Point mutants of a minibinder designed against Ribonuclease VapC

Target sequence, Ribonuclease VapC: MSDYYVLDACALIAFLNDEAGADVVEELLRKSNHQEPNLFLHRLNLLEVYYGIYREVGPEISEQTLEKIRALPVTEVTEITQEVFLEAGRLKATYRLSLADSIAAAEAKVRGASLVTADHHEFDLIATREDIAFRWIR

Starting binder sequence: SPEEEKRLRMYAETEEELKALLAEVEGEPDSPEQEAEIRAIRASIRWLRVNADGGTPLKKVYEIFFPPGGPFERIKAVFEEVLDKYGV

A model of the two together, with the target as the first chain:
Amino acid sequence: MSDYYVLDACALIAFLNDEAGADVVEELLRKSNHQEPNLFLHRLNLLEVYYGIYREVGPEISEQTLEKIRALPVTEVTEITQEVFLEAGRLKATYRLSLADSIAAAEAKVRGASLVTADHHEFDLIATREDIAFRWIR
Amino acid sequence: SPEEEKRLRMYAETEEELKALLAEVEGEPDSPEQEAEIRAIRASIRWLRVNADGGTPLKKVYEIFFPPGGPFERIKAVFEEVLDKYGV
Repeated sequence: MSDYYVLDACALIAFLNDEAGADVVEELLRKSNHQEPNLFLHRLNLLEVYYGIYREVGPEISEQTLEKIRALPVTEVTEITQEVFLEAGRLKATYRLSLADSIAAAEAKVRGASLVTADHHEFDLIATREDIAFRWIR
Repeated sequence: SPEEEKRLRMYAETEEELKALLAEVEGEPDSPEQEAEIRAIRASIRWLRVNADGGTPLKKVYEIFFPPGGPFERIKAVFEEVLDKYGV
């Protein structure tokens, strides 16, 4: 039985920048090379990485990083399904989450996947109240 | 296969050279530029491990990760040296 994972932007950035937790993300990526698609990244969370890097170091490096990410064994989710839409909306209305975080959490819940994150500030309360699995990288 | 053995050897040699570069850069004076290069070398080693497992040729990793005019010339040079050694 394969485990499923959804990455958020902070987990991906930890891998890209060799931050604490990068080893956890690396291991998930290496396992994904040998399996059916089991590691997901929503395009809105990818957008969050893109503009974050753009803001810090400009468009050239941000575009280069986008190409690197798209070469990883990660499935980019390009749609917001109706089920994800409704669940993300509920989470966004109930908690103080960014839109991108609400999408990542909803994707994880709908897929029965673990949300891979370092963002305890955003998600600790949700982890105690919601039926959403988490894979903490640090 | 001989092709897969060559591919994996190229990755192993690249990682070895990056680890040597890492030790060299770690011994240089502290600076924001030095810290950035250390992080980039370590990140490159992680990328190598992921792509080695994925069956990707080293040349493809090089082409995606080092467009003309990019930073971290010493990291780029490690990849170029290994590619040149193997006639790729």

All structures and effects described here were computed rather than measured, with each mutant judged at its predicted interface.

D53L, compared with the starting design that served as the template, was predicted to reduce affinity for the target. In helix 2 of the binder, D53 had formed a salt bridge with target R30 and rested against R30 and N33. Leucine still touched R30 but could not pair with its charge, and it lost N33. Binder R49 also lost contact with target R30, and binder V50 its backbone hydrogen bond to target N33. D53 was retained.

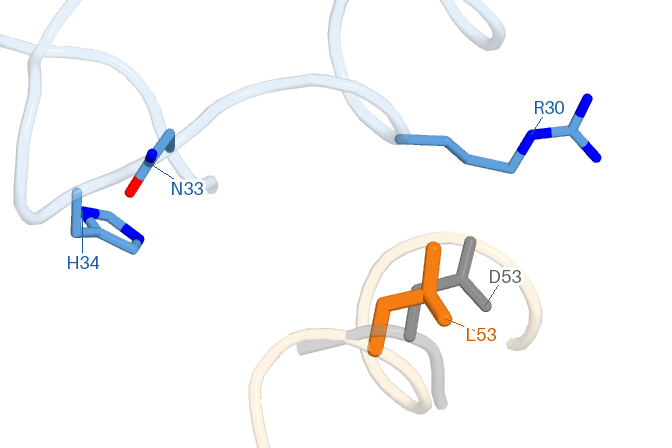
Binder mutation D53L near target R30, N33 and H34, with the old side chain in gray, the new one in orange and target residues in blue. Only one of the repeated predictions is pictured each time, with dashes for its possible hydrogen bonds; a bond that most other predictions lack is treated as absent in the text.

Our calculations indicated that R46E strongly disfavored complex formation. Binder R46, in helix 2, had lain against target F15, A22, D23 and E26 and made salt bridges with D18, D23 and E26. The mutant could not be placed reliably on the target, so its contacts were unknown, but a glutamate would probably be repelled by this acidic patch. The mutation was discarded.

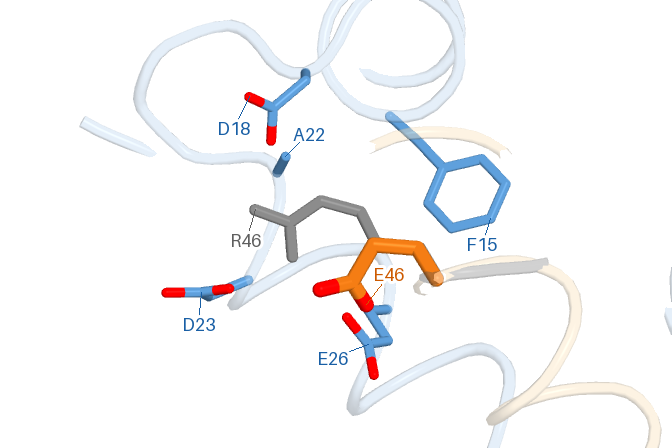
R46E overlaid on the template's pose, with target F15, D18, A22, D23 and E26.

Of the template and the R49Q mutant, the better predicted binder was by far the template, which was kept. R49, in binder helix 2, had contacted target E26 and R30 and formed a salt bridge with E26. The shorter, neutral glutamine only grazed these residues. A new hydrogen bond from binder D53 to target H34 apparently did not make up for the lost charge pairing and packing.

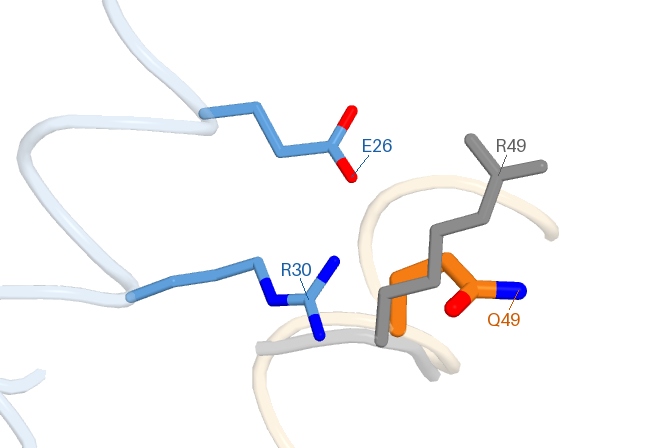
R49Q beside target E26 and R30.

Introducing D53V into the binder lowered its predicted affinity. Like leucine, valine stayed against target R30 but gave up the salt bridge and the contact with N33. Binder R49 again lost its contact with target R30, and binder V50 its hydrogen bond to target N33. Similar losses with differently shaped nonpolar residues suggested that the carboxylate was what mattered, and D53 stayed.

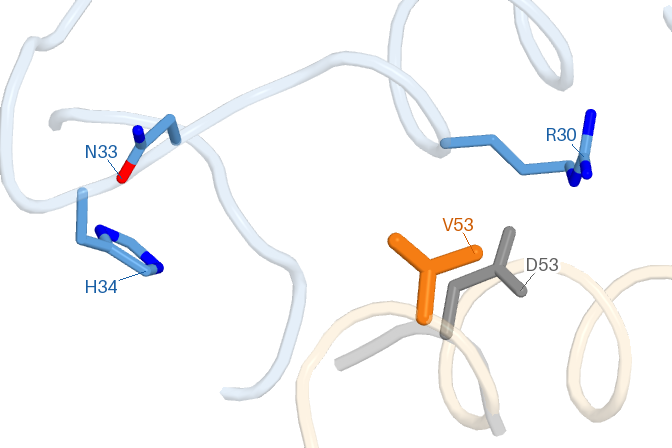
D53V with target R30, N33 and H34.

R46L greatly weakened the modelled interaction and was not adopted. Leucine might in principle cover target F15 and A22, but it could not replace the salt bridges from arginine to target D18, D23 and E26. No dependable bound arrangement emerged, suggesting that a nonpolar side chain here was not enough to position helix 2.

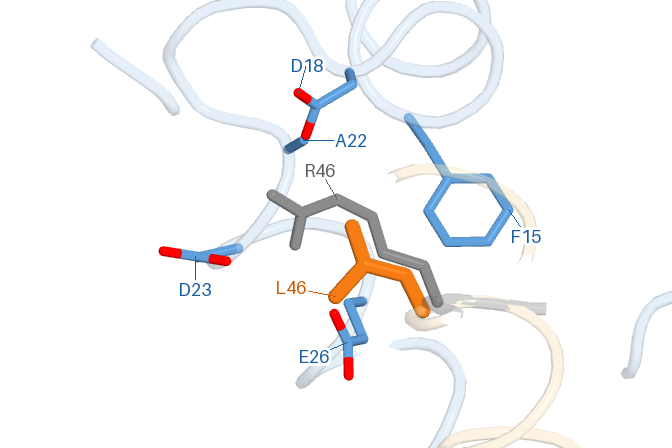
R46L placed on the template's pose, near target F15, D18, A22, D23 and E26.

G54M, compared with the template, was predicted to enhance affinity. Having no side chain, G54 in binder helix 2 had only brushed target N33, whereas methionine reached target H34, L72 and P73. Covering this largely nonpolar surface seemed to outweigh both the loss of the backbone hydrogen bond from binder V50 to target N33 and a close approach of the positive charges on binder R49 and target R30. This mutant became the template.

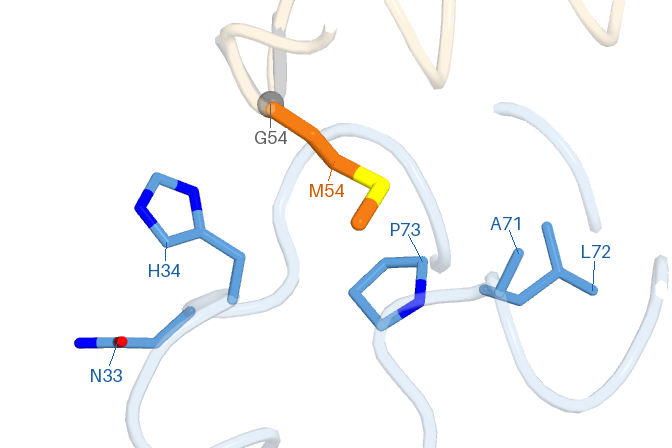
G54M among target N33, H34, A71, L72 and P73.

The calculations indicated that I64V was roughly neutral toward complex formation. In binder helix 3, both isoleucine and valine leaned on target E67 and K68, whose side chains offer hydrocarbon surface below their charged ends. The additional carbon of isoleucine appeared to contribute little, and the template was left unchanged.

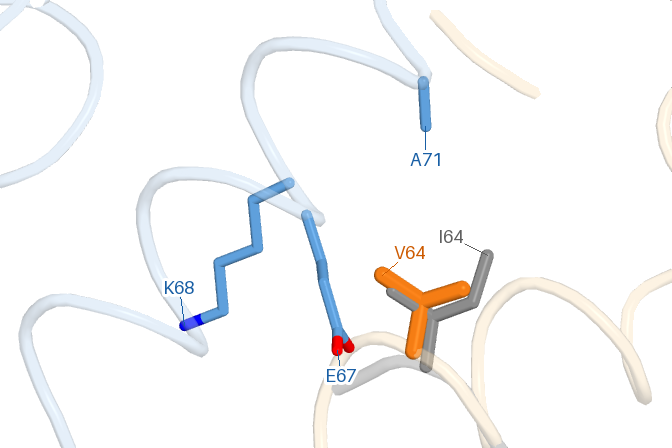
I64V near target E67, K68 and A71.

Between the template and the V50M mutant, the template was predicted to bind much better. V50, in binder helix 2, had sat against nonpolar target residues F15, L29 and P73, and methionine kept only F15 and L29. Binder R49 also lost its salt bridge to target E26, binder R46 its packing against target D23, and binder R39 its hydrogen bond to the target D18 backbone. Although binder F65 gained a backbone hydrogen bond to target Q64, the longer side chain probably fitted poorly and disturbed the seating of helix 2. V50 was kept.

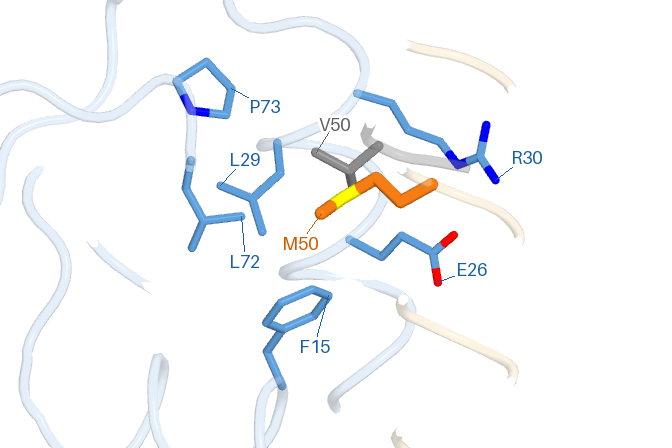
V50M with target F15, E26, L29, R30, L72 and P73.

Introducing F65I kept predicted affinity at about the same level. The ring of F65, in binder helix 3, had rested on target K68, which isoleucine scarcely reached. This suggested that the aromatic contact brought little net benefit. The mutation was not carried forward.

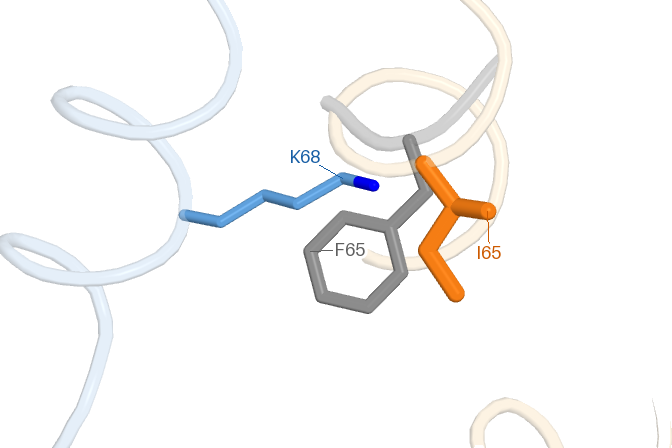
F65I beside target K68.

R46F severely weakened the computed interaction and was set aside. No trustworthy placement of this mutant was obtained. An aromatic ring might have suited target F15, but it offered no positive charge to target D18, D23 and E26, and the loss of those salt bridges was again the likely cause.

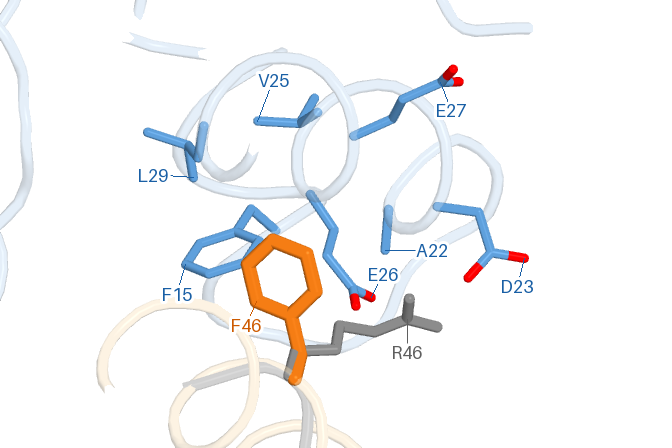
R46F overlaid on the template's pose, with target F15, A22, D23, V25, E26, E27 and L29.

R39K, compared with the template, was predicted to roughly preserve affinity. R39, in binder helix 2, had hydrogen-bonded to the backbone of target D18, and lysine bonded to the backbone of both N17 and D18. Either side chain can donate to carbonyl oxygens, which may explain their equivalence. The template kept arginine.

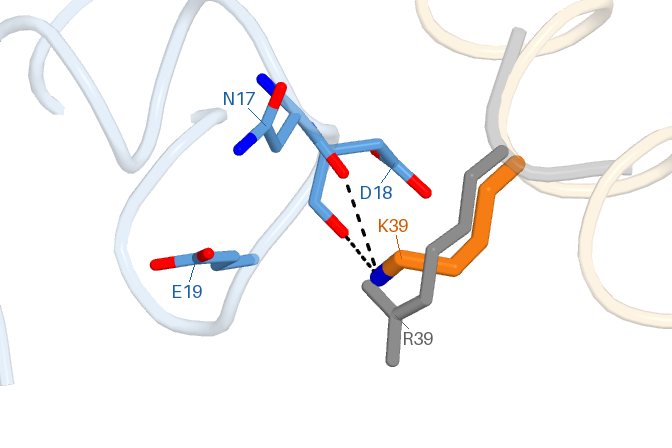
R39K near target N17, D18 and E19.

Our calculations found R39V to be essentially neutral toward complex formation. Valine gave up the hydrogen bond to the target D18 backbone and instead nestled against target N17. Together with R39K, this implied that binder position 39 needed neither a positive charge nor a hydrogen-bonding side chain. The template again stood.

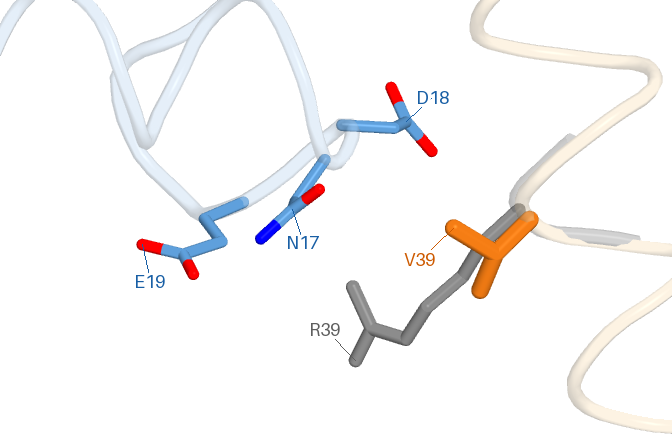
R39V near target N17, D18 and E19.

Of the template and the R46K mutant, neither was clearly the better predicted binder. Lysine maintained the contacts with target F15, A22, D23 and E26 and the salt bridges with D18 and D23. The bridge to E26 disappeared, as did the hydrogen bond from binder R39 to the target D18 backbone, at little apparent cost. Set beside glutamate, leucine and phenylalanine, lysine pointed to a need for a long, positively charged side chain rather than for arginine specifically. R46 was retained.

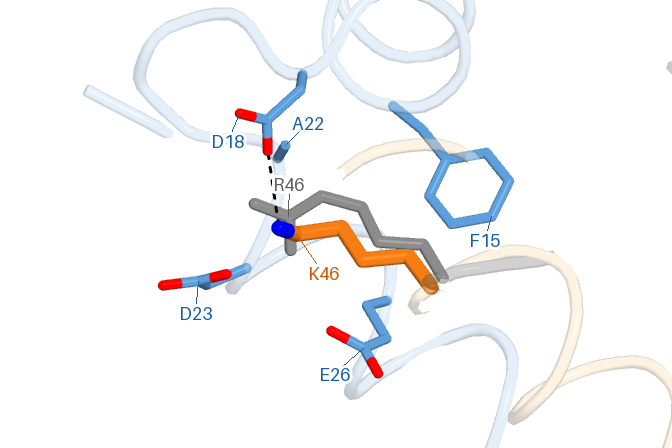
R46K with target F15, D18, A22, D23 and E26.

Introducing R42E sharply lowered predicted affinity. In the template, R42 of binder helix 2 lay against target D18 and formed a salt bridge with it. Glutamate remained in contact but put a negative charge next to that carboxylate, and binder R46 lost its salt bridge to target D23. Turning attraction into repulsion at the acidic patch most likely explained the result, and the mutation was dropped.

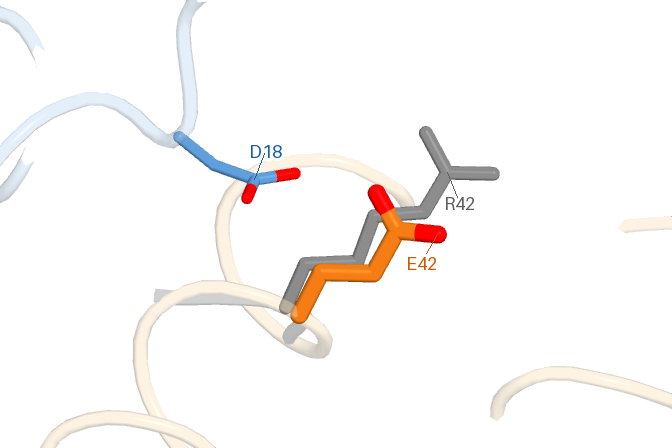
R42E beside target D18.

R46L, now tested in the template carrying G54M, again greatly weakened the modelled interaction. Without the charge that had paired with target D18, D23 and E26, the binder's position once more could not be established. The added packing from binder M54 apparently could not compensate, and R46 stayed.

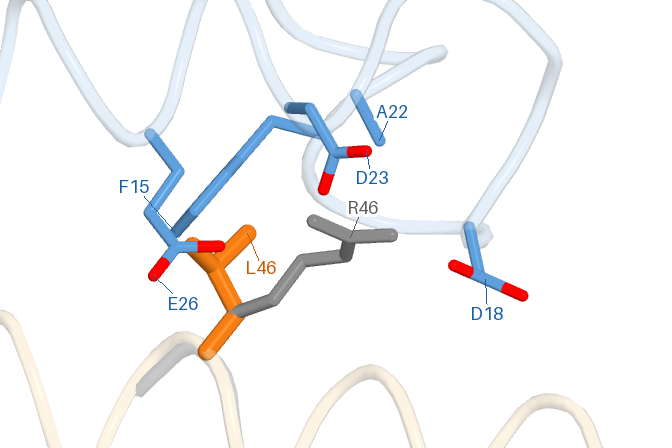
R46L laid onto the pose of the G54M template, with target F15, D18, A22, D23 and E26.

W47F, relative to the template, was predicted to enhance affinity. W47, in binder helix 2, had touched target F15, L16, K68 and L72, while phenylalanine touched only K68 and L72. Elsewhere, binder R39 gained contact with target D18, binder M54 reached target A71, and binder I64 formed a backbone hydrogen bond to target Q64, although binder R46 lost its packing against target D23. The smaller ring may have allowed neighboring parts of the binder to settle closer. W47F joined G54M in the template.

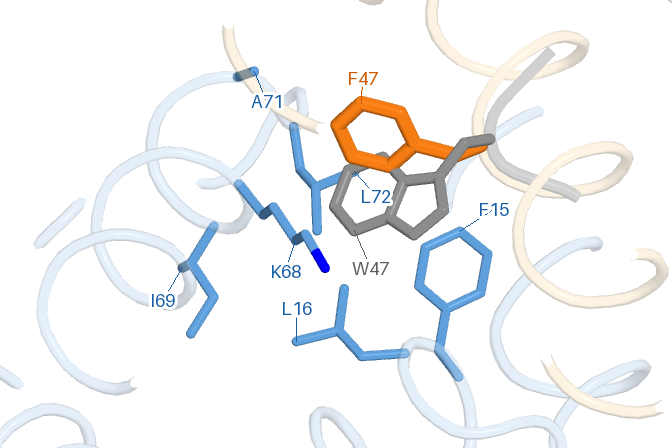
W47F among target F15, L16, K68, I69, A71 and L72.

Our calculations indicated that F65L favored complex formation. In this template, binder F65 contacted target K68 and made a backbone hydrogen bond to target Q64, and leucine did the same, so these contacts did not explain the gain. Binder F47, however, newly reached target A71. Leucine may have permitted a closer fit nearby, though the neutral result for isoleucine, obtained in an earlier template, cautioned against crediting smaller size alone. F65L was carried forward.

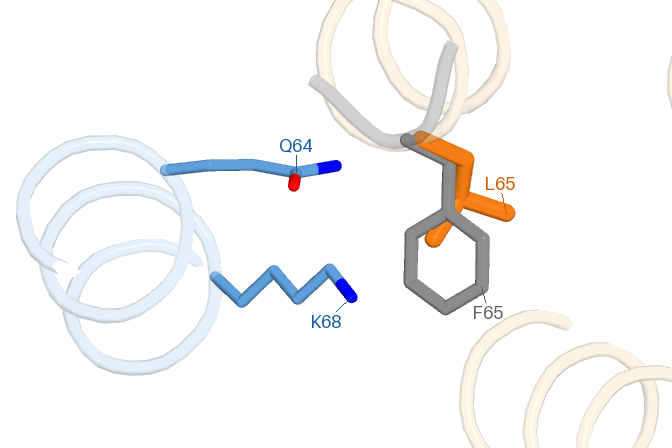
F65L with target Q64 and K68.

Between the template and the M54I mutant, the predictions showed no clear preference. Binder M54 had covered target A71, L72 and P73. Isoleucine kept P73 and exchanged the others for target H34, while binder F47 lost contact with target A71. This surface seemed to accept either shape of nonpolar side chain, and methionine was retained.

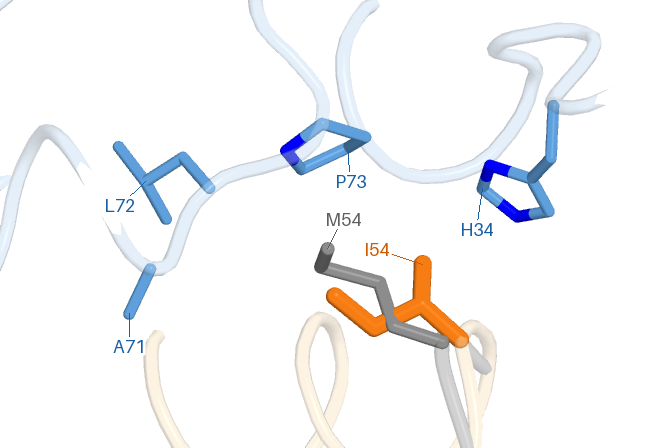
M54I near target H34, A71, L72 and P73.

Introducing K60E left predicted affinity about where it was. Neither lysine nor glutamate at this position in binder helix 3 made a persistent contact with the target, which probably explained why reversing the charge mattered so little. The mutation was not adopted.

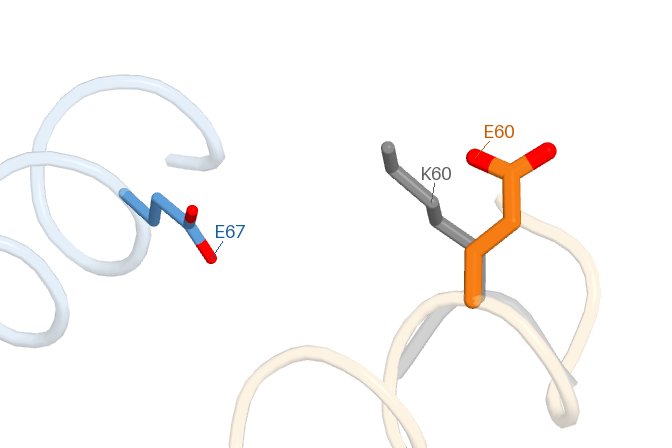
K60E shown with target E67.

The best design overall carried G54M, W47F and F65L. It was predicted to bind far better than the starting design, and its interface was modelled with confidence.

Final binder sequence: SPEEEKRLRMYAETEEELKALLAEVEGEPDSPEQEAEIRAIRASIRFLRVNADMGTPLKKVYEILFPPGGPFERIKAVFEEVLDKYGV

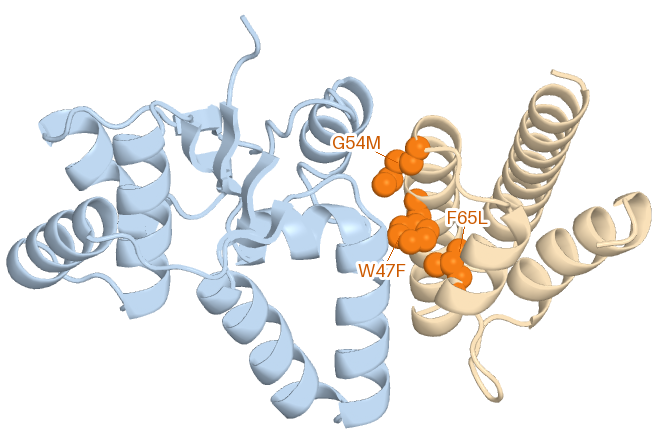
The whole final complex, with the target in pale blue, the binder in pale orange and the side chains changed by W47F, G54M and F65L as orange spheres.

Overall, the predictions favored a binder whose helix 2 presented positive charge to the acidic patch formed by target D18, D23 and E26. Binder position 46 was central, calling for arginine or lysine, while binder R42 paired with target D18 and binder R49 with target E26. At binder position 53 the preferred charge was the opposite, with aspartate meeting target R30. The substitutions to avoid were glutamate at 42 or 46, nonpolar residues at 46 and glutamine at 49, all with large predicted losses, and less severely, leucine or valine at 53.

On the adjoining nonpolar surface, the predictions favored hydrophobic side chains sized to their sites. Compact valine at binder position 50 suited target F15, L29 and P73 far better than methionine, and phenylalanine at 47, against target K68, A71 and L72, was preferred to tryptophan. Binder position 54 benefited instead from added bulk, with methionine or isoleucine reaching target P73 where glycine had not. In binder helix 3, leucine was favored at 65 beside target Q64 and K68, and isoleucine or valine served about equally at 64. Binder positions 39 and 60 tolerated the substitutions tested and appeared to contribute little to predicted affinity.